Scientist: The target is a 2-amino-4-hydroxy-6-hydroxymethyldihydropteridine pyrophosphokinase from candidate division Zixibacteria, possibly a single domain of it: MTPPGEASVAYIGLGSNLGDRKQNLKEAIKEIESSEATNLVSVSCLYLTEPVEVEEPQNDFLNAVIKIETTLKPEPLLHFLKEIEKRFGRGVDSHLKPRNLDLDILLYDDLILQTESLTIPHPRLSCREFVLAPLLELQPELQNPVDGKSLNSYYEKLKGQEKASLFEDENWWRG

The starting design is a 77-residue minibinder: QSPEFVVYRPKDPNVFLAYFINFNAEVILDKDGNVYLKKDEKEIKKEKFDVDFKKLSTEEKIKIAKEFFEKYKDLLQ

In silico complex, binder last:
Amino acid sequence: MTPPGEASVAYIGLGSNLGDRKQNLKEAIKEIESSEATNLVSVSCLYLTEPVEVEEPQNDFLNAVIKIETTLKPEPLLHFLKEIEKRFGRGVDSHLKPRNLDLDILLYDDLILQTESLTIPHPRLSCREFVLAPLLELQPELQNPVDGKSLNSYYEKLKGQEKASLFEDENWWRG
Amino acid sequence: QSPEFVVYRPKDPNVFLAYFINFNAEVILDKDGNVYLKKDEKEIKKEKFDVDFKKLSTEEKIKIAKEFFEKYKDLLQ
């Protein structure tokens, strides 16, 4: 069922560095797509990112971004994503460990929101190549709602400075 | 304690509105340079700023709205 004319556009960042990383991301996307409150619009390519500034060995991350349409408001959307994360790793056992799955709200329409539990746009939106590359792949004309600057301008300053590389094309999540 | 807020349609050319969630109140910057604190559709405080808000960035307007809210929030019931 498609949400009525009150649907919003959101961009969700996905990451995994534990377990079967690609499978974790594929299953997360299928869970998001299965909700009647959300429609999956597009999925970025899959990126491989080395952990930076770590004090102990960790696996590389697989990262992607998806674009969705949703009738969920920001806080219910956050709750929905947190419930999905729980299925891939219990919070108690994941202390001090890499996570099977991270899901982040990057953007929600042009909304600016700051609450105790949620900040939109995501605080690190303009700071990470592994966020900007897949995000701009889906929508190259995006601007940061807070400062009005092109996200591409931030990406151009970061490009090549982090060890993030294309791992698989946009068909990685199908099949 | 930082106030929780939301801004809808931050690019509206005629009005900038920041809604302060825990106070159920809003700060509005209008096209004529006025700043309002409102609660339940009632004006609590109004000041004229000598600034064309259309020329300010969204970030600058958020700063003005937050500072105005902090200045007068004690007037809210």

How does it sit?

Colleague: Every structure and outcome here is computed, with each verdict coming from a prediction rather than an assay. The binder's first strand pairs with a target strand, Phe5 and Val7 making backbone hydrogen bonds to target Gln114 and Ile112, while Val6 rests against Leu111 and Leu113. In the flanking binder loops, Glu4 meets target Thr115 and Glu116, Tyr8 meets Leu111, Pro10 meets Asp110 and Ile112, and Lys11 reaches Gln143. The binder's helix sets Thr58 and Glu59 against target Val146, and Ile62 against Ile112.

Scientist: The first trial changes binder Arg9 to Lys, Phe23 to Ile and Glu47 to Phe. What happens?

Colleague: It scores far below the starting design, our baseline, and has no reliable placement. Arg9 only grazes target Asp110 and the other two make no lasting target contact, so the contacts don't explain this.

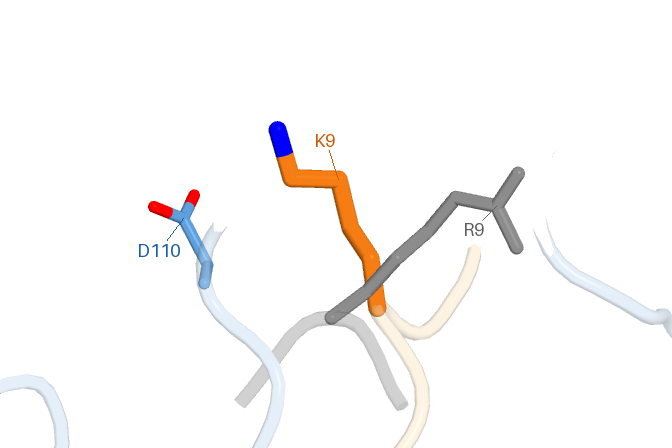
Arg9 to Lys near target Asp110, with the old side chain gray, the new one orange and target residues blue. These views use one predicted model apiece and draw its polar contacts as dashes; the text follows the consensus of the predictions, so the two can differ.

Scientist: What about Phe5 to Ile with Lys11 to Gln?

Colleague: The pair is predicted to be very damaging. Phe5 lies against target Gln114 and Lys11 hydrogen-bonds to Gln143, but the variant cannot be docked with confidence. Losing either the ring or the positive charge could be responsible.

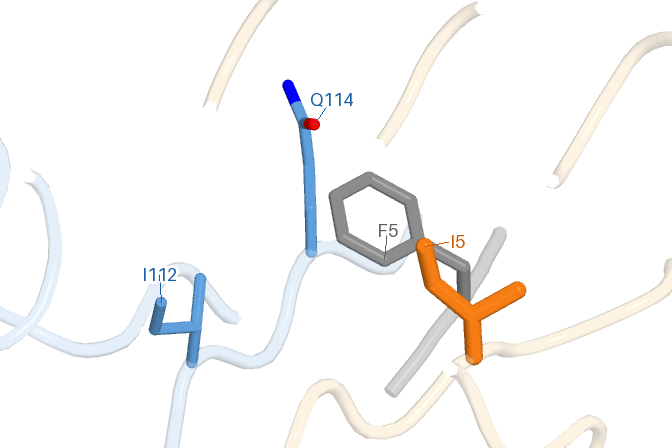
Phe5 to Ile beside target Ile112 and Gln114.

Scientist: And Phe5 to Leu, Tyr8 to Asp and Arg9 to Ile?

Colleague: These are predicted to destabilize the complex severely, leaving its arrangement uncertain. The rings facing target Gln114 and Leu111 both go. Asp8 would also bring a negative charge to a greasy leucine near acidic Asp110, plausibly a poor match.

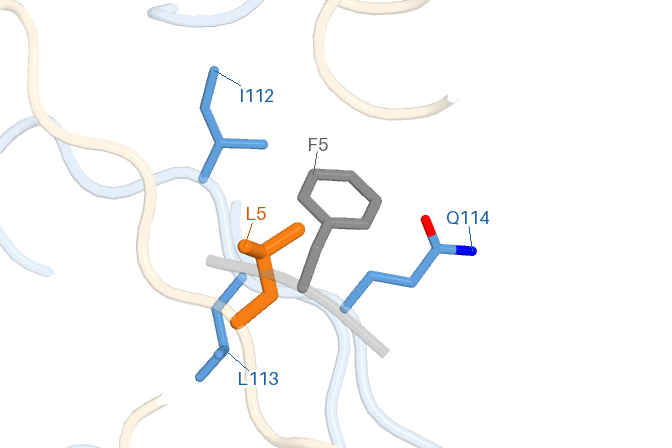
Phe5 to Leu with target Ile112, Leu113 and Gln114.

Scientist: Suppose we take Pro10 to Lys, Thr58 to Val and Glu59 to Met.

Colleague: That scores far below the baseline, with no dependable pose. Pro10's contact with target Asp110 and Ile112 is altered along with the helix's contact with Val146. Lysine would loosen a loop that proline stiffens, though the blame can't be apportioned.

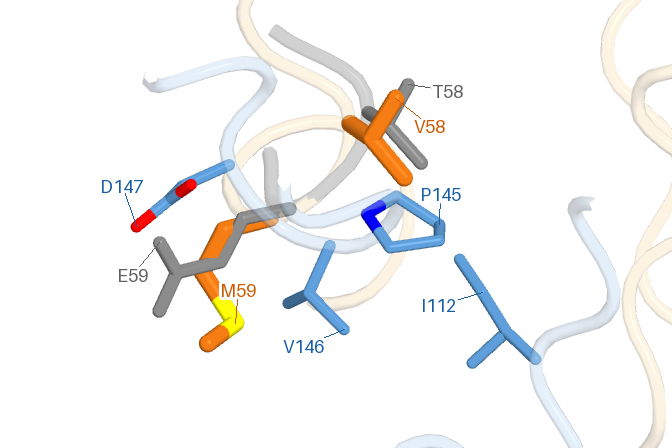
Thr58 to Val and Glu59 to Met near target Ile112 and Pro145 through Asp147.

Scientist: How does Phe5 to Asn with Thr58 to Met fare?

Colleague: It is predicted to be highly damaging, and no trustworthy complex emerges. Asparagine offers target Gln114 less surface than a ring does, and methionine may be too long for threonine's place against Val146.

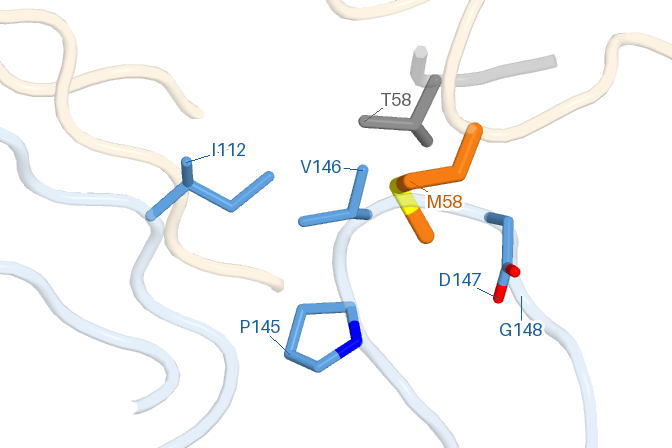
Thr58 to Met near target Ile112 and Pro145 through Gly148.

Scientist: What of Pro3 to Leu, Arg9 to Lys and Ser57 to Thr?

Colleague: They are predicted to be tolerated, scoring about level, so the baseline stays. Lys9 forms a salt bridge with target Asp110, Leu3 skims Gln114 as proline did, and Thr57 brushes Asp147. Binder Val7 gains side-chain contact with Ile112, but Pro10 loses its contacts, so gains and losses may cancel. Lys9 alone seems unlikely to explain the first trial.

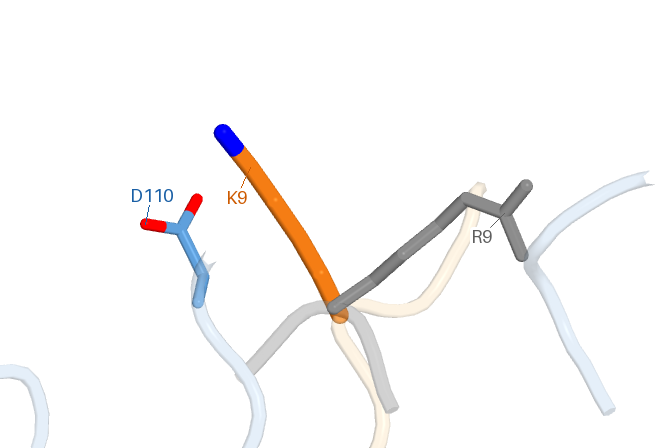
Arg9 to Lys beside target Asp110.

Scientist: Now Glu4 to Leu, Val7 to Ala and Ile62 to Tyr?

Colleague: The set is predicted to destabilize the complex greatly, and the binder's position becomes unclear. Leucine cannot offer a side-chain hydrogen bond to the backbone of target Glu116. Around target Ile112, alanine favors a strand less than valine does, and tyrosine may crowd the helix contact.

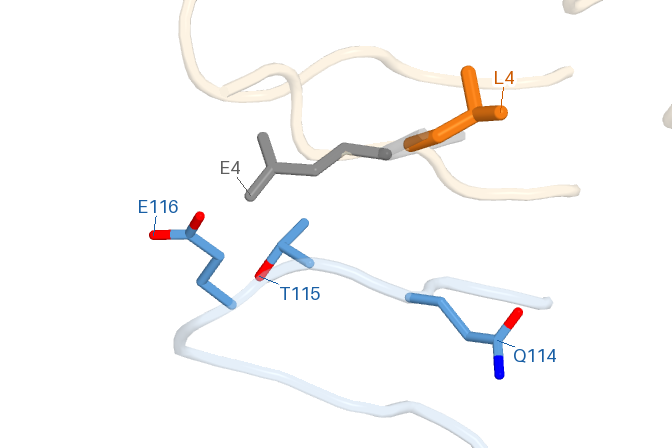
Glu4 to Leu alongside target Gln114, Thr115 and Glu116.

Scientist: And Phe5 to Lys with Glu59 to Asp?

Colleague: This also scores far below the baseline, without a credible placement. A flexible, charged chain replaces the ring on target Gln114, and a shorter acid sits by Val146. Every replacement of Phe5 so far has removed the ring and done badly, though always alongside other changes.

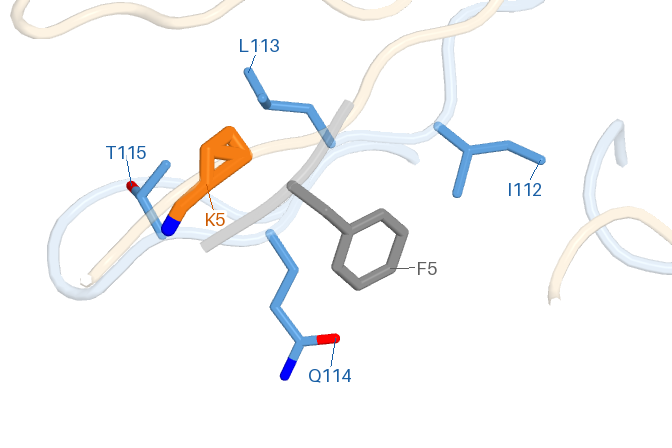
Phe5 to Lys facing target Ile112 through Thr115.

Scientist: What do Pro10 to Arg, Lys11 to Ser and Glu59 to Arg do?

Colleague: They are predicted to be damaging, if less drastically, and the pose is again unreliable. Proline's fit against target Asp110 and Ile112 is given up, serine is probably too short to reach Gln143, and the charge beside Val146 is reversed.

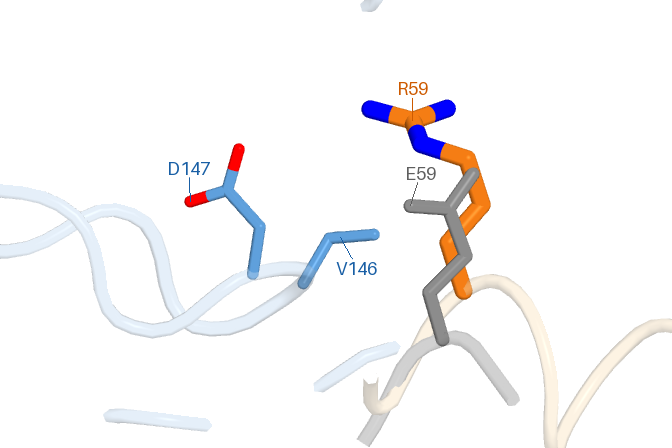
Glu59 to Arg near target Val146 and Asp147.

Scientist: Consider Phe5 to Tyr, Arg9 to Lys and Thr58 to Ala.

Colleague: Together they are predicted to stabilize the complex greatly, and all three enter the new baseline. Tyr5 keeps the backbone pairing and ring contact with target Gln114. Ala58 still touches Val146 and adds a backbone hydrogen bond to it, perhaps because a smaller side chain lets the helix approach. Lys9 has no lasting contact, but Lys11 now leans on target Asp110 and forms a salt bridge with it. No single change can take the credit.

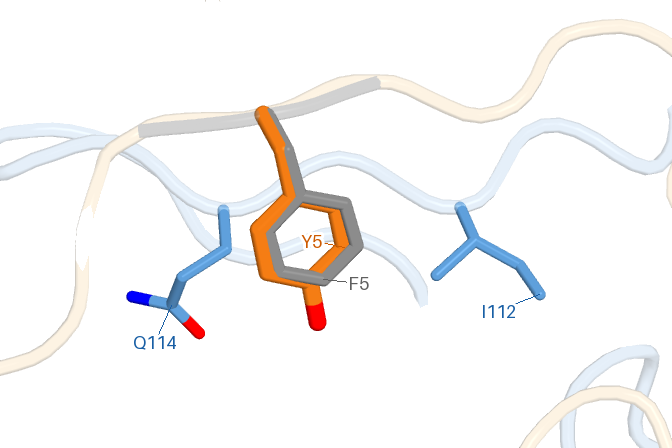
Phe5 to Tyr beside target Ile112 and Gln114.

Scientist: From there, Pro10 to Ala with Ser57 to Ile?

Colleague: The result scores below the new baseline. Ile57 touches target Asp147 as Ser57 does, but Ala10 loses proline's contacts, and Lys11 lets go of Asp110 and Gln143. Val7 gains contact with Ile112, apparently too little to compensate. Proline may hold the loop so that its neighbor can reach the target.

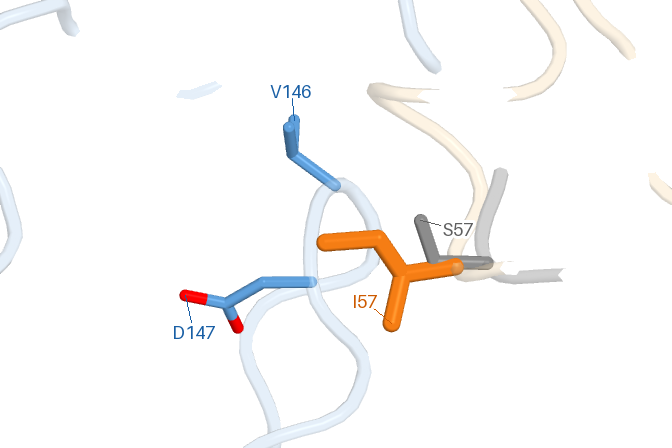
Ser57 to Ile near target Val146 and Asp147.

Scientist: How about Glu4 to Tyr and Val6 to Trp?

Colleague: A large destabilization of the complex is predicted, with no settled docking. Val6 nestles against target Leu111 and Leu113, where tryptophan may be too bulky for the strands to pair. Tyr4 might also disturb the hydrogen bond to target Glu116.

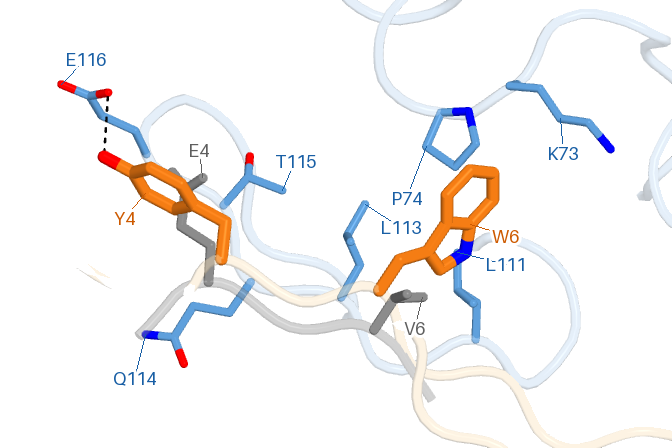
Val6 to Trp and Glu4 to Tyr near target Leu111 and Leu113 through Glu116.

Scientist: And Glu4 to Ala, Val7 to Pro and Ala58 to Glu?

Colleague: That combination is predicted to be severely damaging, and its placement is doubtful. Proline lacks the backbone NH used in strand pairing, which probably hurts opposite target Ile112. Ala4 loses a polar side chain, and Glu58 brings bulk to target Val146 and like charge near Asp147.

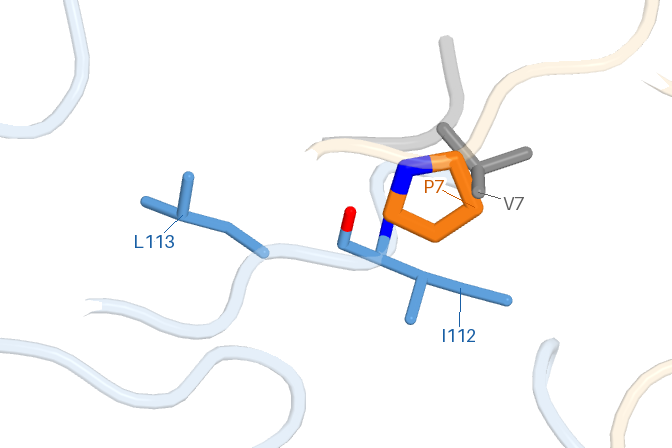
Val7 to Pro, laid onto the earlier design's pose, with target Ile112 and Leu113.

Scientist: What follows from Glu4 to Asn with Tyr8 to Val?

Colleague: It scores far below the baseline. Asn4 keeps the Thr115 contact and the hydrogen bond to target Glu116 while removing the like charge. Val8, however, no longer reaches Leu111, Pro10 comes away from the target, and Lys11 lies less closely on Asp110. A Lys9 salt bridge to Asp110 and Val7 contact with Ile112 don't make up for it. I suspect the lost ring, though it isn't isolated.

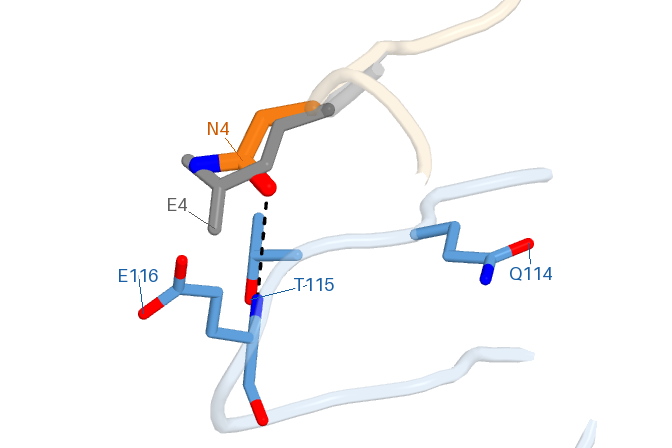
Glu4 to Asn alongside target Gln114, Thr115 and Glu116.

Scientist: What about Leu56 to Ile and Glu59 to Gly?

Colleague: The pair is predicted to destabilize the complex. Gly59 keeps the backbone hydrogen bond to target Val146 but loses the side-chain contact, while neither residue at 56 holds the target. Pro10's contacts and Lys11's close fit on Asp110 also disappear, for no obvious reason.

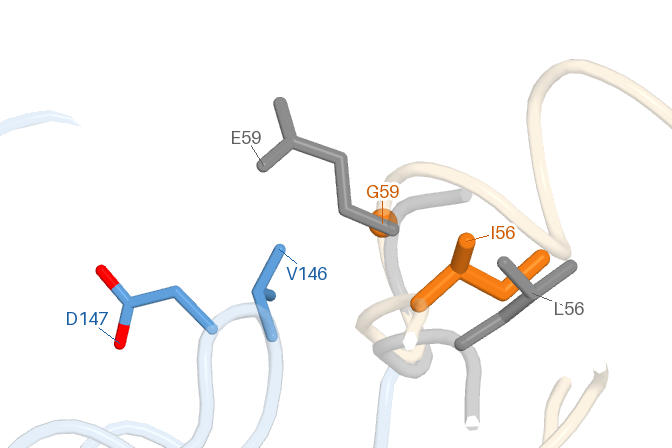
Glu59 to Gly and Leu56 to Ile near target Val146 and Asp147.

Scientist: And Lys11 to Arg with Glu59 to Gly?

Colleague: This is predicted to be advantageous, and both changes are kept. Arg11 retains the salt bridge to target Asp110 and the hydrogen bond to Gln143, though it lies less snugly on Asp110. Its broad guanidinium group may suit bridging the two. Gly59 again bonds to Val146 through its backbone alone. Since glycine appears in both a loss and a gain, its own contribution is unclear.

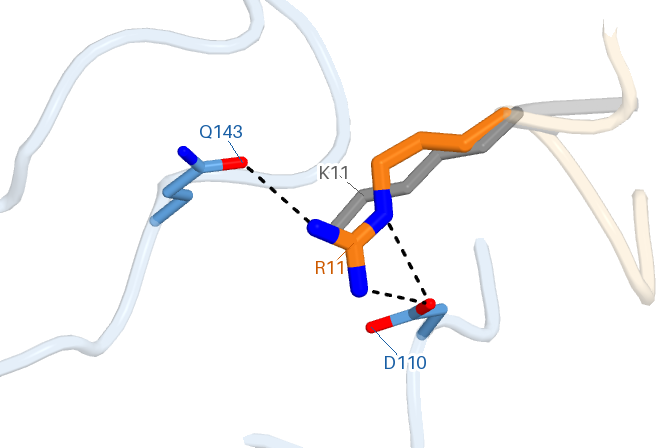
Lys11 to Arg with target Asp110 and Gln143.

Scientist: Which design is best overall?

Colleague: That one, which carries Tyr5, Lys9, Arg11, Ala58 and Gly59 and scores far above the start, with a confidently modelled interface: QSPEYVVYKPRDPNVFLAYFINFNAEVILDKDGNVYLKKDEKEIKKEKFDVDFKKLSAGEKIKIAKEFFEKYKDLLQ

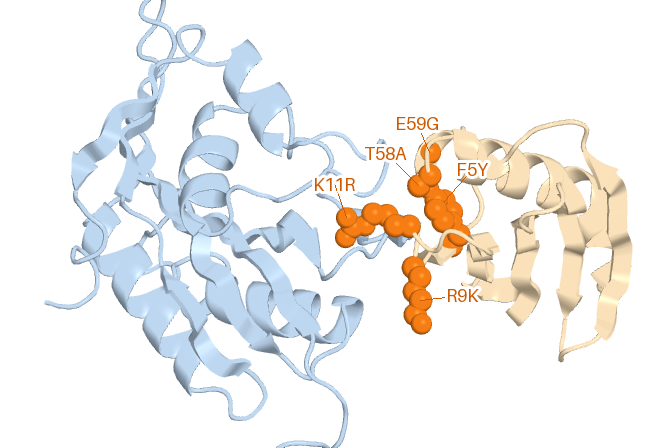
The final complex, with the target pale blue, the binder pale orange and side chains that differ from the start as orange spheres.

Scientist: So what does this target want from a binder?

Colleague: The predictions favor a strand paired with target Ile112 and Gln114, with an aromatic ring at binder position 5 and compact valines at 6 and 7. Around it they favor a polar residue at 4 for the Glu116 backbone, tyrosine at 8 against Leu111, proline at 10, and a long positive side chain at 11 spanning Asp110 and Gln143. On the helix, they favor small residues at 58 and 59 whose backbones bond to target Val146, with Ile62 covering Ile112.

They disfavor proline or great bulk in the strand, losing the rings at 5 and 8, replacing Pro10, and long side chains at 58. Because the changes always come in groups, each of these preferences is an inference.